Target, phosphopantetheine adenylyltransferase from Nitrososphaerota: MARFSVVATGGTFDEIHAGHIALLQKAFEVGQKVIIGVSSDEFAYKNKGKKLNYDFEQRVQNLRKTIKAEFGDVDYVIAKLDNHFGPAVTTGDVQALVASSETQSKGGLLNEIRAEKGLKPVQVIAVDLVKAEDGQPISSSRIRRGEIDKQGRLLKDDSRGLNNS

Starting binder, a nanobody (VHH): QVQLQESGGGLVQPGGSLRLSCAASGFTIDFDIMSWVRQAPGKGLEVVSDIMGYYGTAYYADSVRGRFTISRDNAKNTLYLQMNSLKPEDTAVYYCAKSSPFLPDPDDDYRGPGTQVTVSS

Structure prediction before any mutation:
């Protein structure tokens, strides 16, 4: 039974991996409708300084395919993020933010900014990071660098020999 | 590449003060959420304070409000935590962190190696 009518989550979703699945799973568990912010190419470059493997349209296409495969027919919309304050976190009807790591201060800071804009506070719901085989978090950057696969299996050591990226 | 390096930790008596620094490189701190987080022995991570550089808005955990001050020097690309009236329960490893925008993405958080603060007689 969903706790909230509208929740928000988001990310860049370049190399979608087990960590992204855990985040989305929690969002669909607690929200009747999920707003998923996806970084534009320009915002991802300016904010992260990263070269991505997929452009925005491909990342959205991959995300929709992943959601269908993992969760079936669930109620969500995708919003493009061109700045820090995507519409998913600055609309008045969002009740919760589902985040990959819980911080009291992310909710506190967000809610101080929302209060300055005359908006109701949101609750932050944290999802634990999914760890790779080496005990460090799975991330798209590590996958792009060829360090791990999407399930967090190590790929960097050429002496292992058999797991070409 | 993003790098964060904390300094300024050490041993201090109760009631004392310390100032932590975090040198940042590979990005500018102006437009990011910068944080101090700590981990006391046997406990999980606690966010001590955040600052959103563009707005200048800061957040403090209740346990440190009124005693700690987060600040930054954009010219030096450096984050600070002034810690006054230190108590034994402030003993922890303190980490500087760069956080994603308000829509979190597991790919985007960065944290330094930390600096130890010990408050003891």
């Amino acid at each position: 039974m969903a706790r909230f009518s509208v929740v928000a989550t988001g990310g860049t979703f370049d190399e979608i991996h087990a960590g992204h699945i855990a985040l989305l799973q929690k969002a669909f568990e607690v929200g009747q409708k999920v707003i998923i912010g996806v970084s534009s190419d320009e915002f991802a470059y300016k904010n992260k300084g990263k070269k991505l493997n997929y452009d925005f349209e491909q990342r959205v296409q991959n995300l929709r395919k992943t959601i269908k495969a993992e969760f079936g027919d669930v109620d969500y919309v995708i919003a493009k993020l061109d700045n820090h304050f995507g519409p998913a976190v600055t609309t008045g009807d969002v009740q919760a933010l589902v985040a990959s790591s819980e911080t009291q201060s992310k909710g506190g800071l967000l809610n101080e900014i929302r209060a300055e804009k005359g908006l109701k506070p949101v609750q932050v719901i944290a999802v634990d990071l999914v760890k790779a085989e080496d005990g460090q978090p799975i991330s798209s950057s590590r996958i792009r660098r060829g360090e791990i696969d999407k399930q967090g299996r190590l790929l960097k050591d050429d002496s292992r020999g058999l797991n070409n990226s | 590449q993003v790098q964060l390096q904390e300094s300024g930790g050490g041993l201090v008596q109760p009631g004392g003060s310390l100032r932590l620094s975090c040198a940042a490189s590979g990005f500018t701190i102006d437009f990011d959420i910068m944080s101090w987080v700590r981990q006391a022995p046997g406990k999980g991570l606690e966010v001590v304070s955040d600052i959103m550089g563009y707005y200048g808005t800061a957040y403090y955990a209740d346990s440190v409000r009124g005693r700690f001050t987060i600040s930054r020097d954009n010219a030096k690309n450096t984050l600070y935590l002034q810690m006054n009236s230190l108590k034994p329960e402030d003993t922890a490893v303190y980490y500087c962190a760069k956080s994603s925008p308000f829509l979190p993405d597991p790919d985007d958080d960065y944290r330094g190696p930390g600096t130890q603060v010990t408050v003891s007689s």

The target site includes a largely nonpolar patch around His84, Phe85, Leu109 and Ile113, strand residues such as Leu97 and Ser100, and the positive side chains of Lys48, Lys50, Arg144 and Arg145. All structures and binding effects here come from computer prediction, not from experiments. Residues are numbered sequentially along each chain, without an antibody scheme. Each mutant is made from the best binder so far, the incumbent.

Problem 1. What does Lys98Gly, in the binder's CDR3, do?

Solution. Predicted affinity decreases. Lys98 only grazes target Asn47, and the mutant cannot be placed confidently on the target. So light a contact explains little, though glycine may loosen the base of the loop. Lys98 stays.

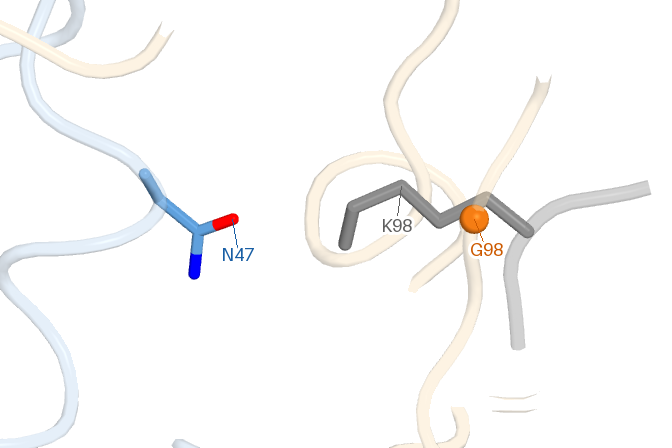
Lys98Gly beside target Asn47, with the old side chain gray, the new one orange and target residues blue. Here and below, any dashes link polar atoms that lie close in one sampled model; a bond that most other predictions lack is treated as absent in the text.

Problem 2. How does Tyr59Leu, in CDR2, fare?

Solution. It is predicted to be harmful and is dropped. Tyr59 rests against Ser105, Gly108 and Leu109 on a target helix, while the mutant has no reliable pose. A flat ring may cover the surface over a glycine better than branched leucine can.

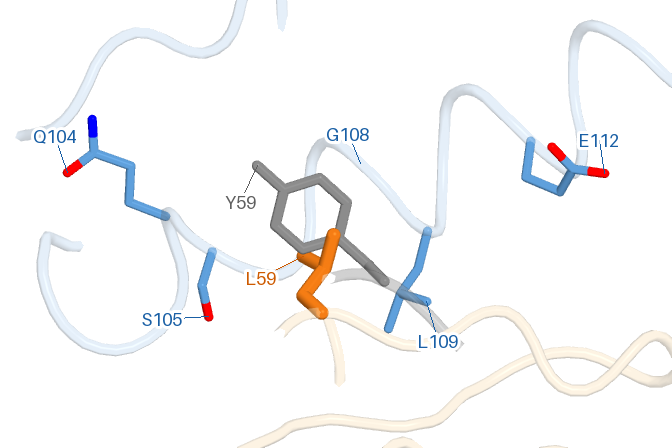
Tyr59Leu with target Ser105, Gly108 and Leu109.

Problem 3. What about Tyr59Lys at the same position?

Solution. The modelled interaction gets weaker, and the binder's placement is again uncertain. Neither a branched hydrocarbon nor a flexible, charged chain replaces tyrosine, which suggests that the helix favors the ring's shape. Tyr59 is kept.

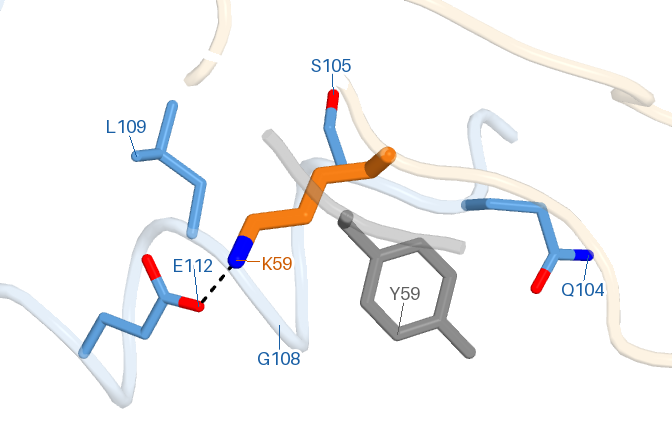
Tyr59Lys with target Ser105, Gly108 and Leu109.

Problem 4. Ala58Ser adds a hydroxyl to CDR2. What follows?

Solution. Predicted affinity increases, and this mutant becomes the incumbent. Alanine brushes target Glu112, and serine lightly touches both Glu112 and Leu109. These marginal contacts do not explain the gain.

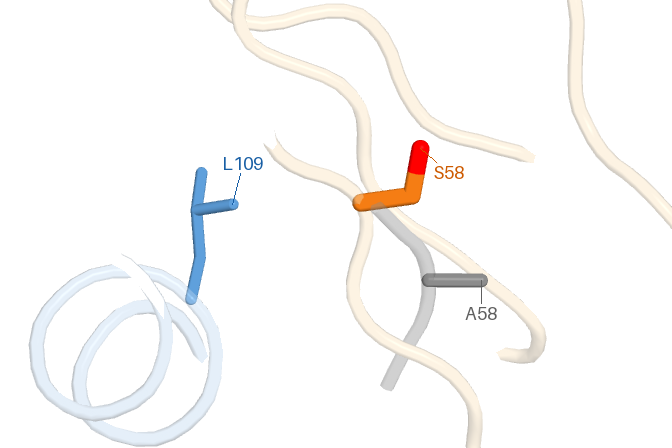
Ala58Ser beside target Leu109.

Problem 5. What is the joint effect of Phe27Tyr in CDR1 and Asp50Leu in CDR2?

Solution. The pair is predicted to diminish binding greatly, and neither is kept. In the incumbent, Phe27 only skims target Asn47, whereas Asp50 lies against target Lys106 and Leu109 and forms a salt bridge with the lysine. The mutant yields no dependable complex. Losing the charge pair is a plausible cause, but neither mutation is tested alone.

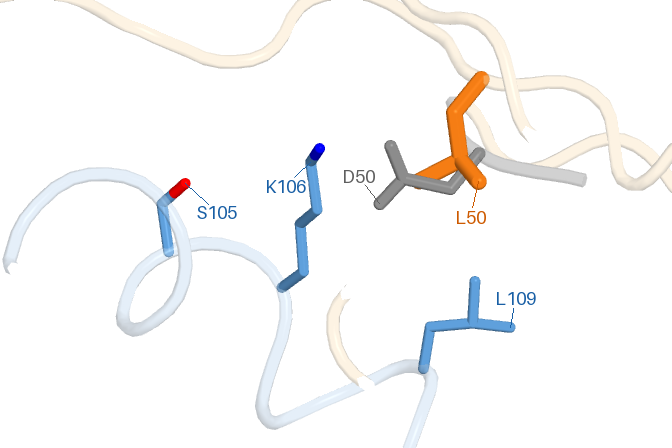
Asp50Leu with target Ser105, Lys106 and Leu109.

Problem 6. Met52Asp puts a short acid into CDR2. What is the result?

Solution. The modelled interaction gets stronger, so Asp52 is carried forward. Methionine lies against target Asn83, His84, Phe85 and Leu109; aspartate meets Leu109 and Ile113. In CDR3, the Phe102 backbone gains a hydrogen bond to target Ser100, Leu103 reaches target Leu23, and Asp107 forms a salt bridge with target Arg145. An acid is an odd match for nonpolar neighbors, so the benefit may come from a shorter side chain letting the binder settle differently.

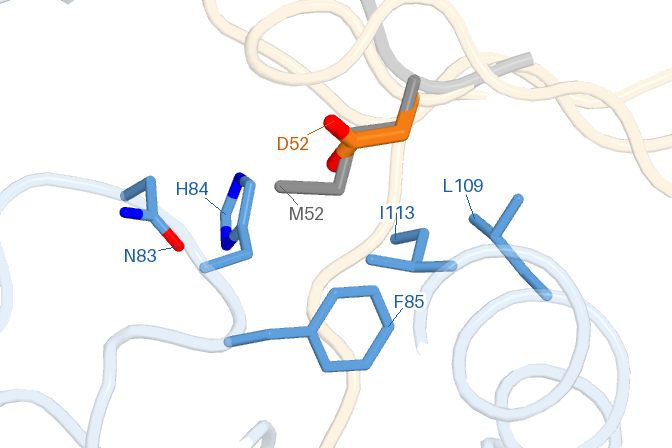
Met52Asp with target His84, Phe85, Leu109 and Ile113.

Problem 7. How does Pro101Gln, in CDR3, compare with the incumbent?

Solution. Predicted affinity decreases sharply, and proline stays. It sits against target His84, Phe85 and Lys106, its backbone hydrogen-bonded to Thr103. Glutamine instead hydrogen-bonds to target Ser39 and Lys48 and contacts Phe43 and His84. Binder Asp32 and Phe102 lose hydrogen bonds to target His84 and Thr103 respectively, and binder Asp109 nears the like charge of target Glu102. Satisfying the amide seems to cost better interactions elsewhere.

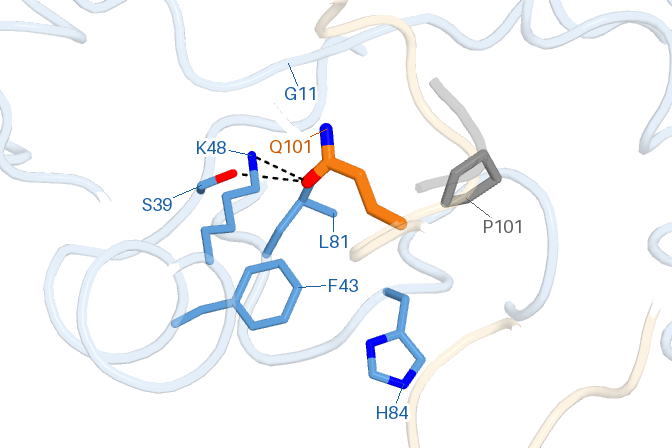
Pro101Gln with target Ser39, Phe43, Lys48 and His84, the old binder overlaid on the new pose.

Problem 8. What does Ile33Tyr do in CDR1?

Solution. It is predicted to be very harmful and is discarded. Ile33 nestles among target His84, Phe85, Lys106 and Leu109. No trustworthy pose emerges with tyrosine, whose ring is probably too large for that space.

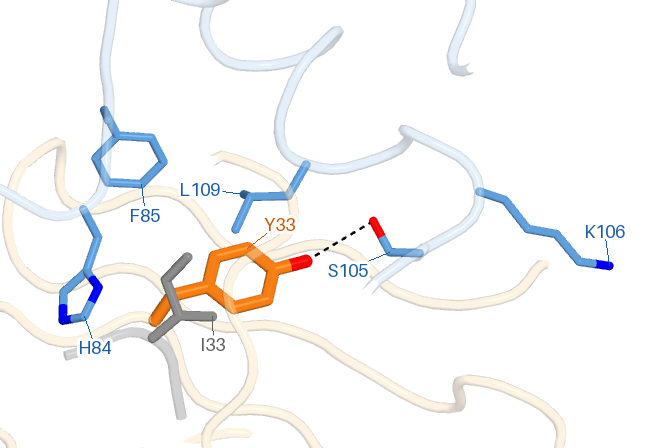
Ile33Tyr with target His84, Phe85, Lys106 and Leu109.

Problem 9. What happens when Tyr54Glu in CDR2 accompanies Asp105Ala in CDR3?

Solution. The modelled interaction gets much weaker, and the incumbent stands. Glu54 keeps tyrosine's contact with target Asn83 and adds a hydrogen bond. Ala105 gives up aspartate's hydrogen bond to target Ser141 and scarcely reaches Glu102. The binder shifts, losing the bonds from its Asp32 to target His84 and from its Phe102 backbone to target Ser100. Either mutation, or both, could be responsible.

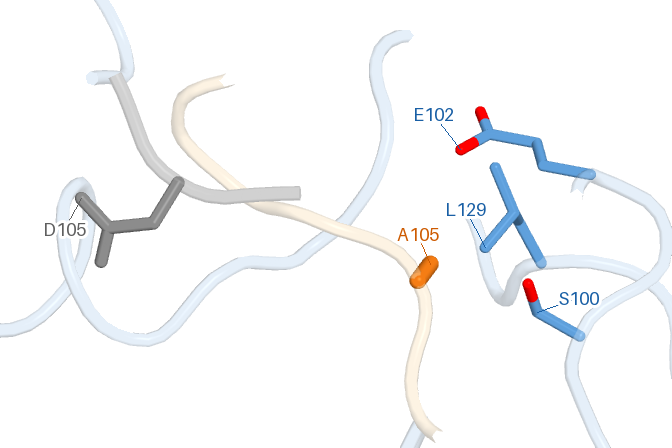
Asp105Ala with target Ser100, Glu102 and Leu129, the old binder overlaid on the new pose.

Problem 10. What is the effect of Pro101Leu in CDR3?

Solution. It is predicted to boost binding and joins the incumbent. Leucine keeps proline's contacts with target His84, Phe85 and Lys106, although backbone hydrogen bonds to target Thr103 are lost. Binder Tyr55 now meets target Val89, and binder Phe102 meets target Ala99. Set beside glutamine, this suggests that the position needs a nonpolar side chain that stays on the aromatic patch.

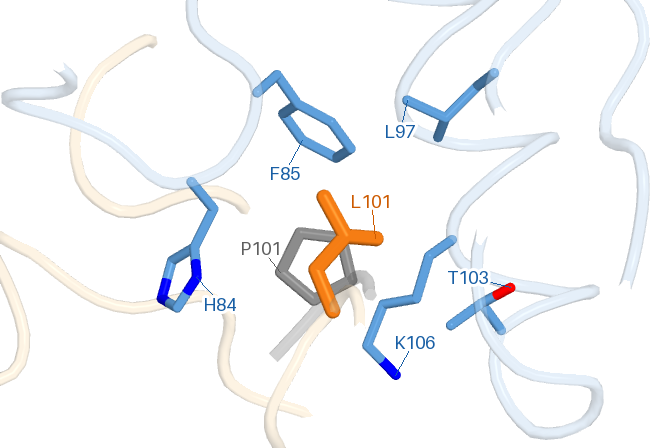
Pro101Leu with target His84, Phe85, Thr103 and Lys106.

Problem 11. Leu103Gly removes a CDR3 side chain. What follows?

Solution. The mutation is predicted to be harmless but no real help, so Leu103 remains. Leucine's packing against target His20 and Leu23 gives way to a backbone hydrogen bond with target Thr103. Binder Asp32 and Lys98 gain hydrogen bonds to target Asn47, while binder Ser99 loses one to target Lys106. Gains and losses may roughly cancel.

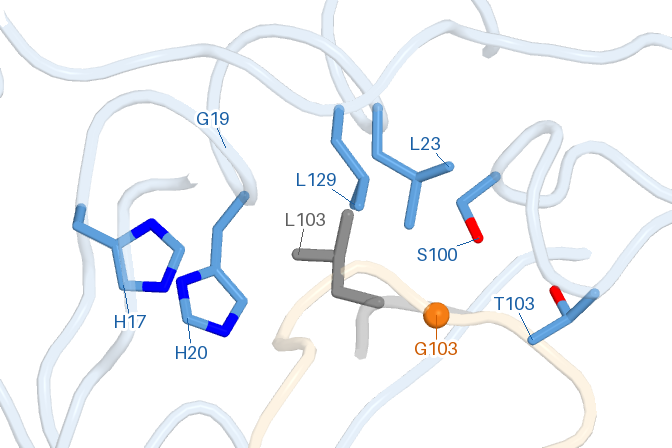
Leu103Gly with target His20, Leu23 and Thr103.

Problem 12. How does Phe27Gln, in CDR1, fare?

Solution. Predicted affinity is about unchanged, and the incumbent is retained. Phenylalanine hardly touches target Lys46 and Asn47. Glutamine hydrogen-bonds to the backbone of target Lys48, but bonds from binder Asp32 to target His84 and from binder Ser99 to target Lys106 disappear, perhaps offsetting it.

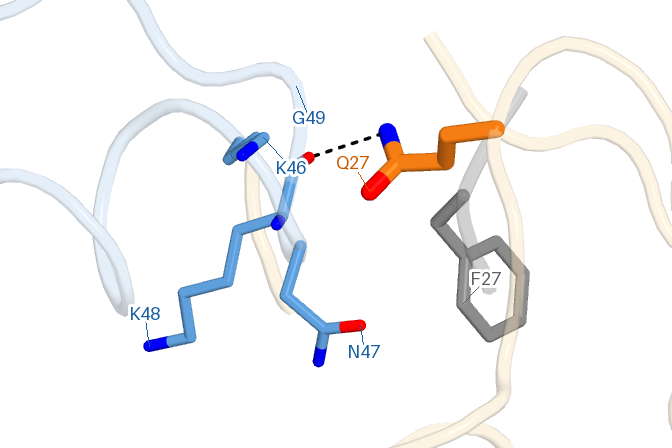
Phe27Gln with target Lys46, Asn47 and Lys48.

Problem 13. What do Asp32Ala in CDR1 and Ser58Ala in CDR2 do together?

Solution. They are predicted to be helpful, and both are carried forward. Position 32 trades a hydrogen bond to target His84 for glancing contact with Asn47 and His84. Position 58, alanine again, still only brushes target Leu109 and Glu112. The backbones of binder Thr28 and Phe31 gain hydrogen bonds to target Lys46 and Asn47 respectively, though some packing on target Ser105 and Leu109 is lost. Ala32 may let CDR1 sit closer, but its share is not isolated.

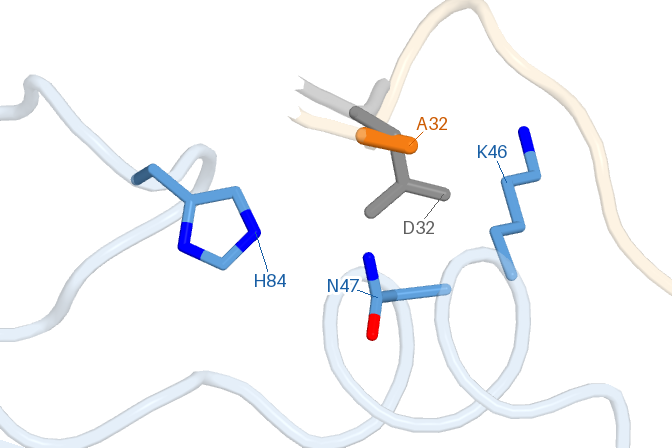
Asp32Ala with target Lys46, Asn47 and His84.

Problem 14. Phe31Asp swaps a CDR1 ring for an acid. What is the result?

Solution. Predicted affinity decreases steeply, so Phe31 stays. It lies against target Phe43, Lys46 and Asn47. Aspartate forms a salt bridge with Lys46 and a backbone hydrogen bond to target His84, but the ring's packing goes, as do hydrogen bonds from binder Thr28 and Lys98. An exposed charge pair apparently cannot replace that aromatic anchor.

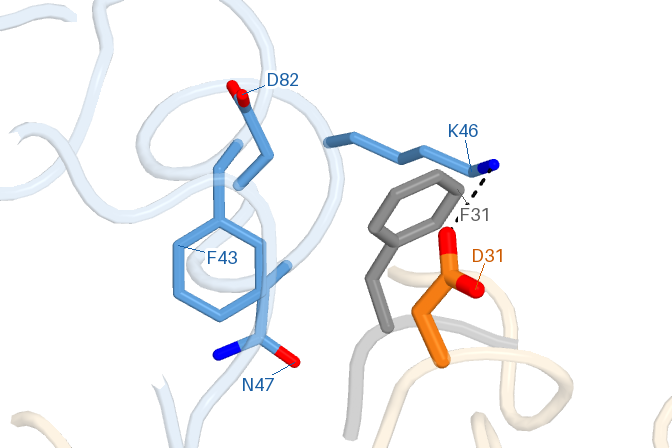
Phe31Asp with target Phe43, Lys46 and Asn47.

Problem 15. What does Pro104Tyr do in CDR3?

Solution. The modelled interaction gets far weaker, and proline is kept. It fits against target Glu102 and Leu129, whereas tyrosine merely grazes target Gly10. Despite some new contacts elsewhere, binder Phe102 loses its backbone hydrogen bonds to target Ser100 and Thr103. Compact, rigid proline probably holds the loop in shape for those bonds.

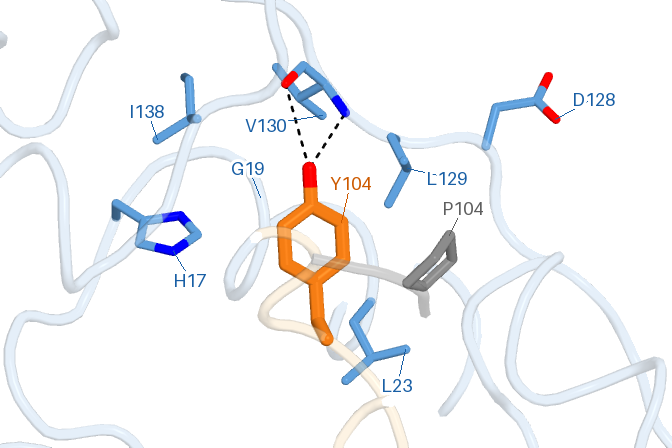
Pro104Tyr with target His17, Leu23 and Leu129, the old binder overlaid on the new pose.

Problem 16. Leu103Ile moves a side-chain branch in CDR3. What follows?

Solution. It is predicted to diminish binding and is not adopted. Isoleucine keeps contact with target His20 but loses Leu23. Binder Phe102 loses a backbone hydrogen bond to target Ser100, and binder Asp107 its salt bridge with target Arg144. Since glycine is tolerated here, lost packing alone is an unlikely cause; branching next to the backbone may disturb the loop.

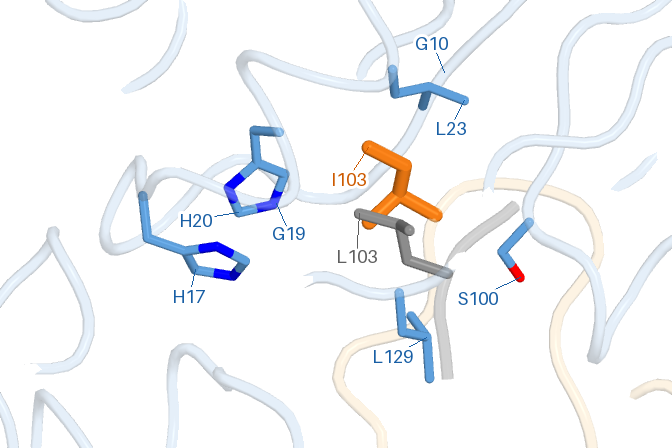
Leu103Ile with target His20, Leu23 and Ser100.

The best design overall carries Asp32Ala, Met52Asp and Pro101Leu. Its interface is modelled with confidence, and its predicted binding is far stronger than the starting binder's.

Final binder: QVQLQESGGGLVQPGGSLRLSCAASGFTIDFAIMSWVRQAPGKGLEVVSDIDGYYGTAYYADSVRGRFTISRDNAKNTLYLQMNSLKPEDTAVYYCAKSSLFLPDPDDDYRGPGTQVTVSS

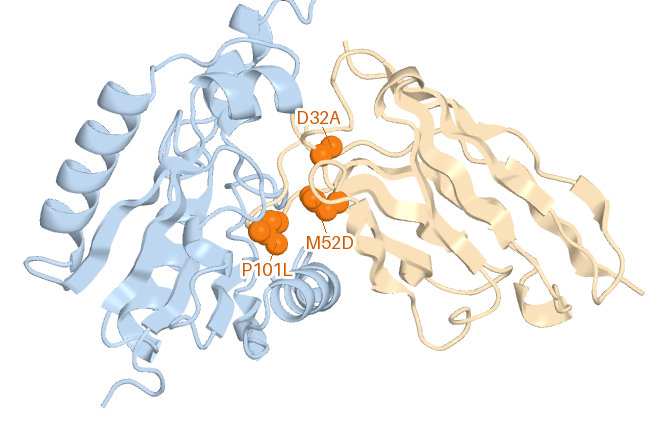
The final complex, with the target pale blue, the binder pale orange and side chains that differ from the start as orange spheres.

The predictions favor a binder whose CDR3 puts nonpolar Leu101 on target His84 and Phe85, and Phe102 against target Val89 and Leu97 with its backbone bonded to Ser100. Binder Pro104 appears to support that arrangement, while position 103 accepts leucine or glycine. The loop's acids match the polar part of the site: Asp105 bonds to target Ser141, Asp107 pairs with target Lys50, Arg144 and Arg145, and Asp108 with target Lys48. The roles of binder residues 102, 107 and 108 are inferred from contacts alone.

Elsewhere on the binder, the predictions favor aromatic rings at 31 and 59, compact isoleucine at 33, aspartate over methionine at 52 and lysine over glycine at 98. Less certainly, they favor alanine at 32 and an acid at 50 facing target Lys106. They disfavor tyrosine at 33 or 104, glutamine at 101, isoleucine at 103, and new polar contacts that come at the cost of existing packing and backbone hydrogen bonds.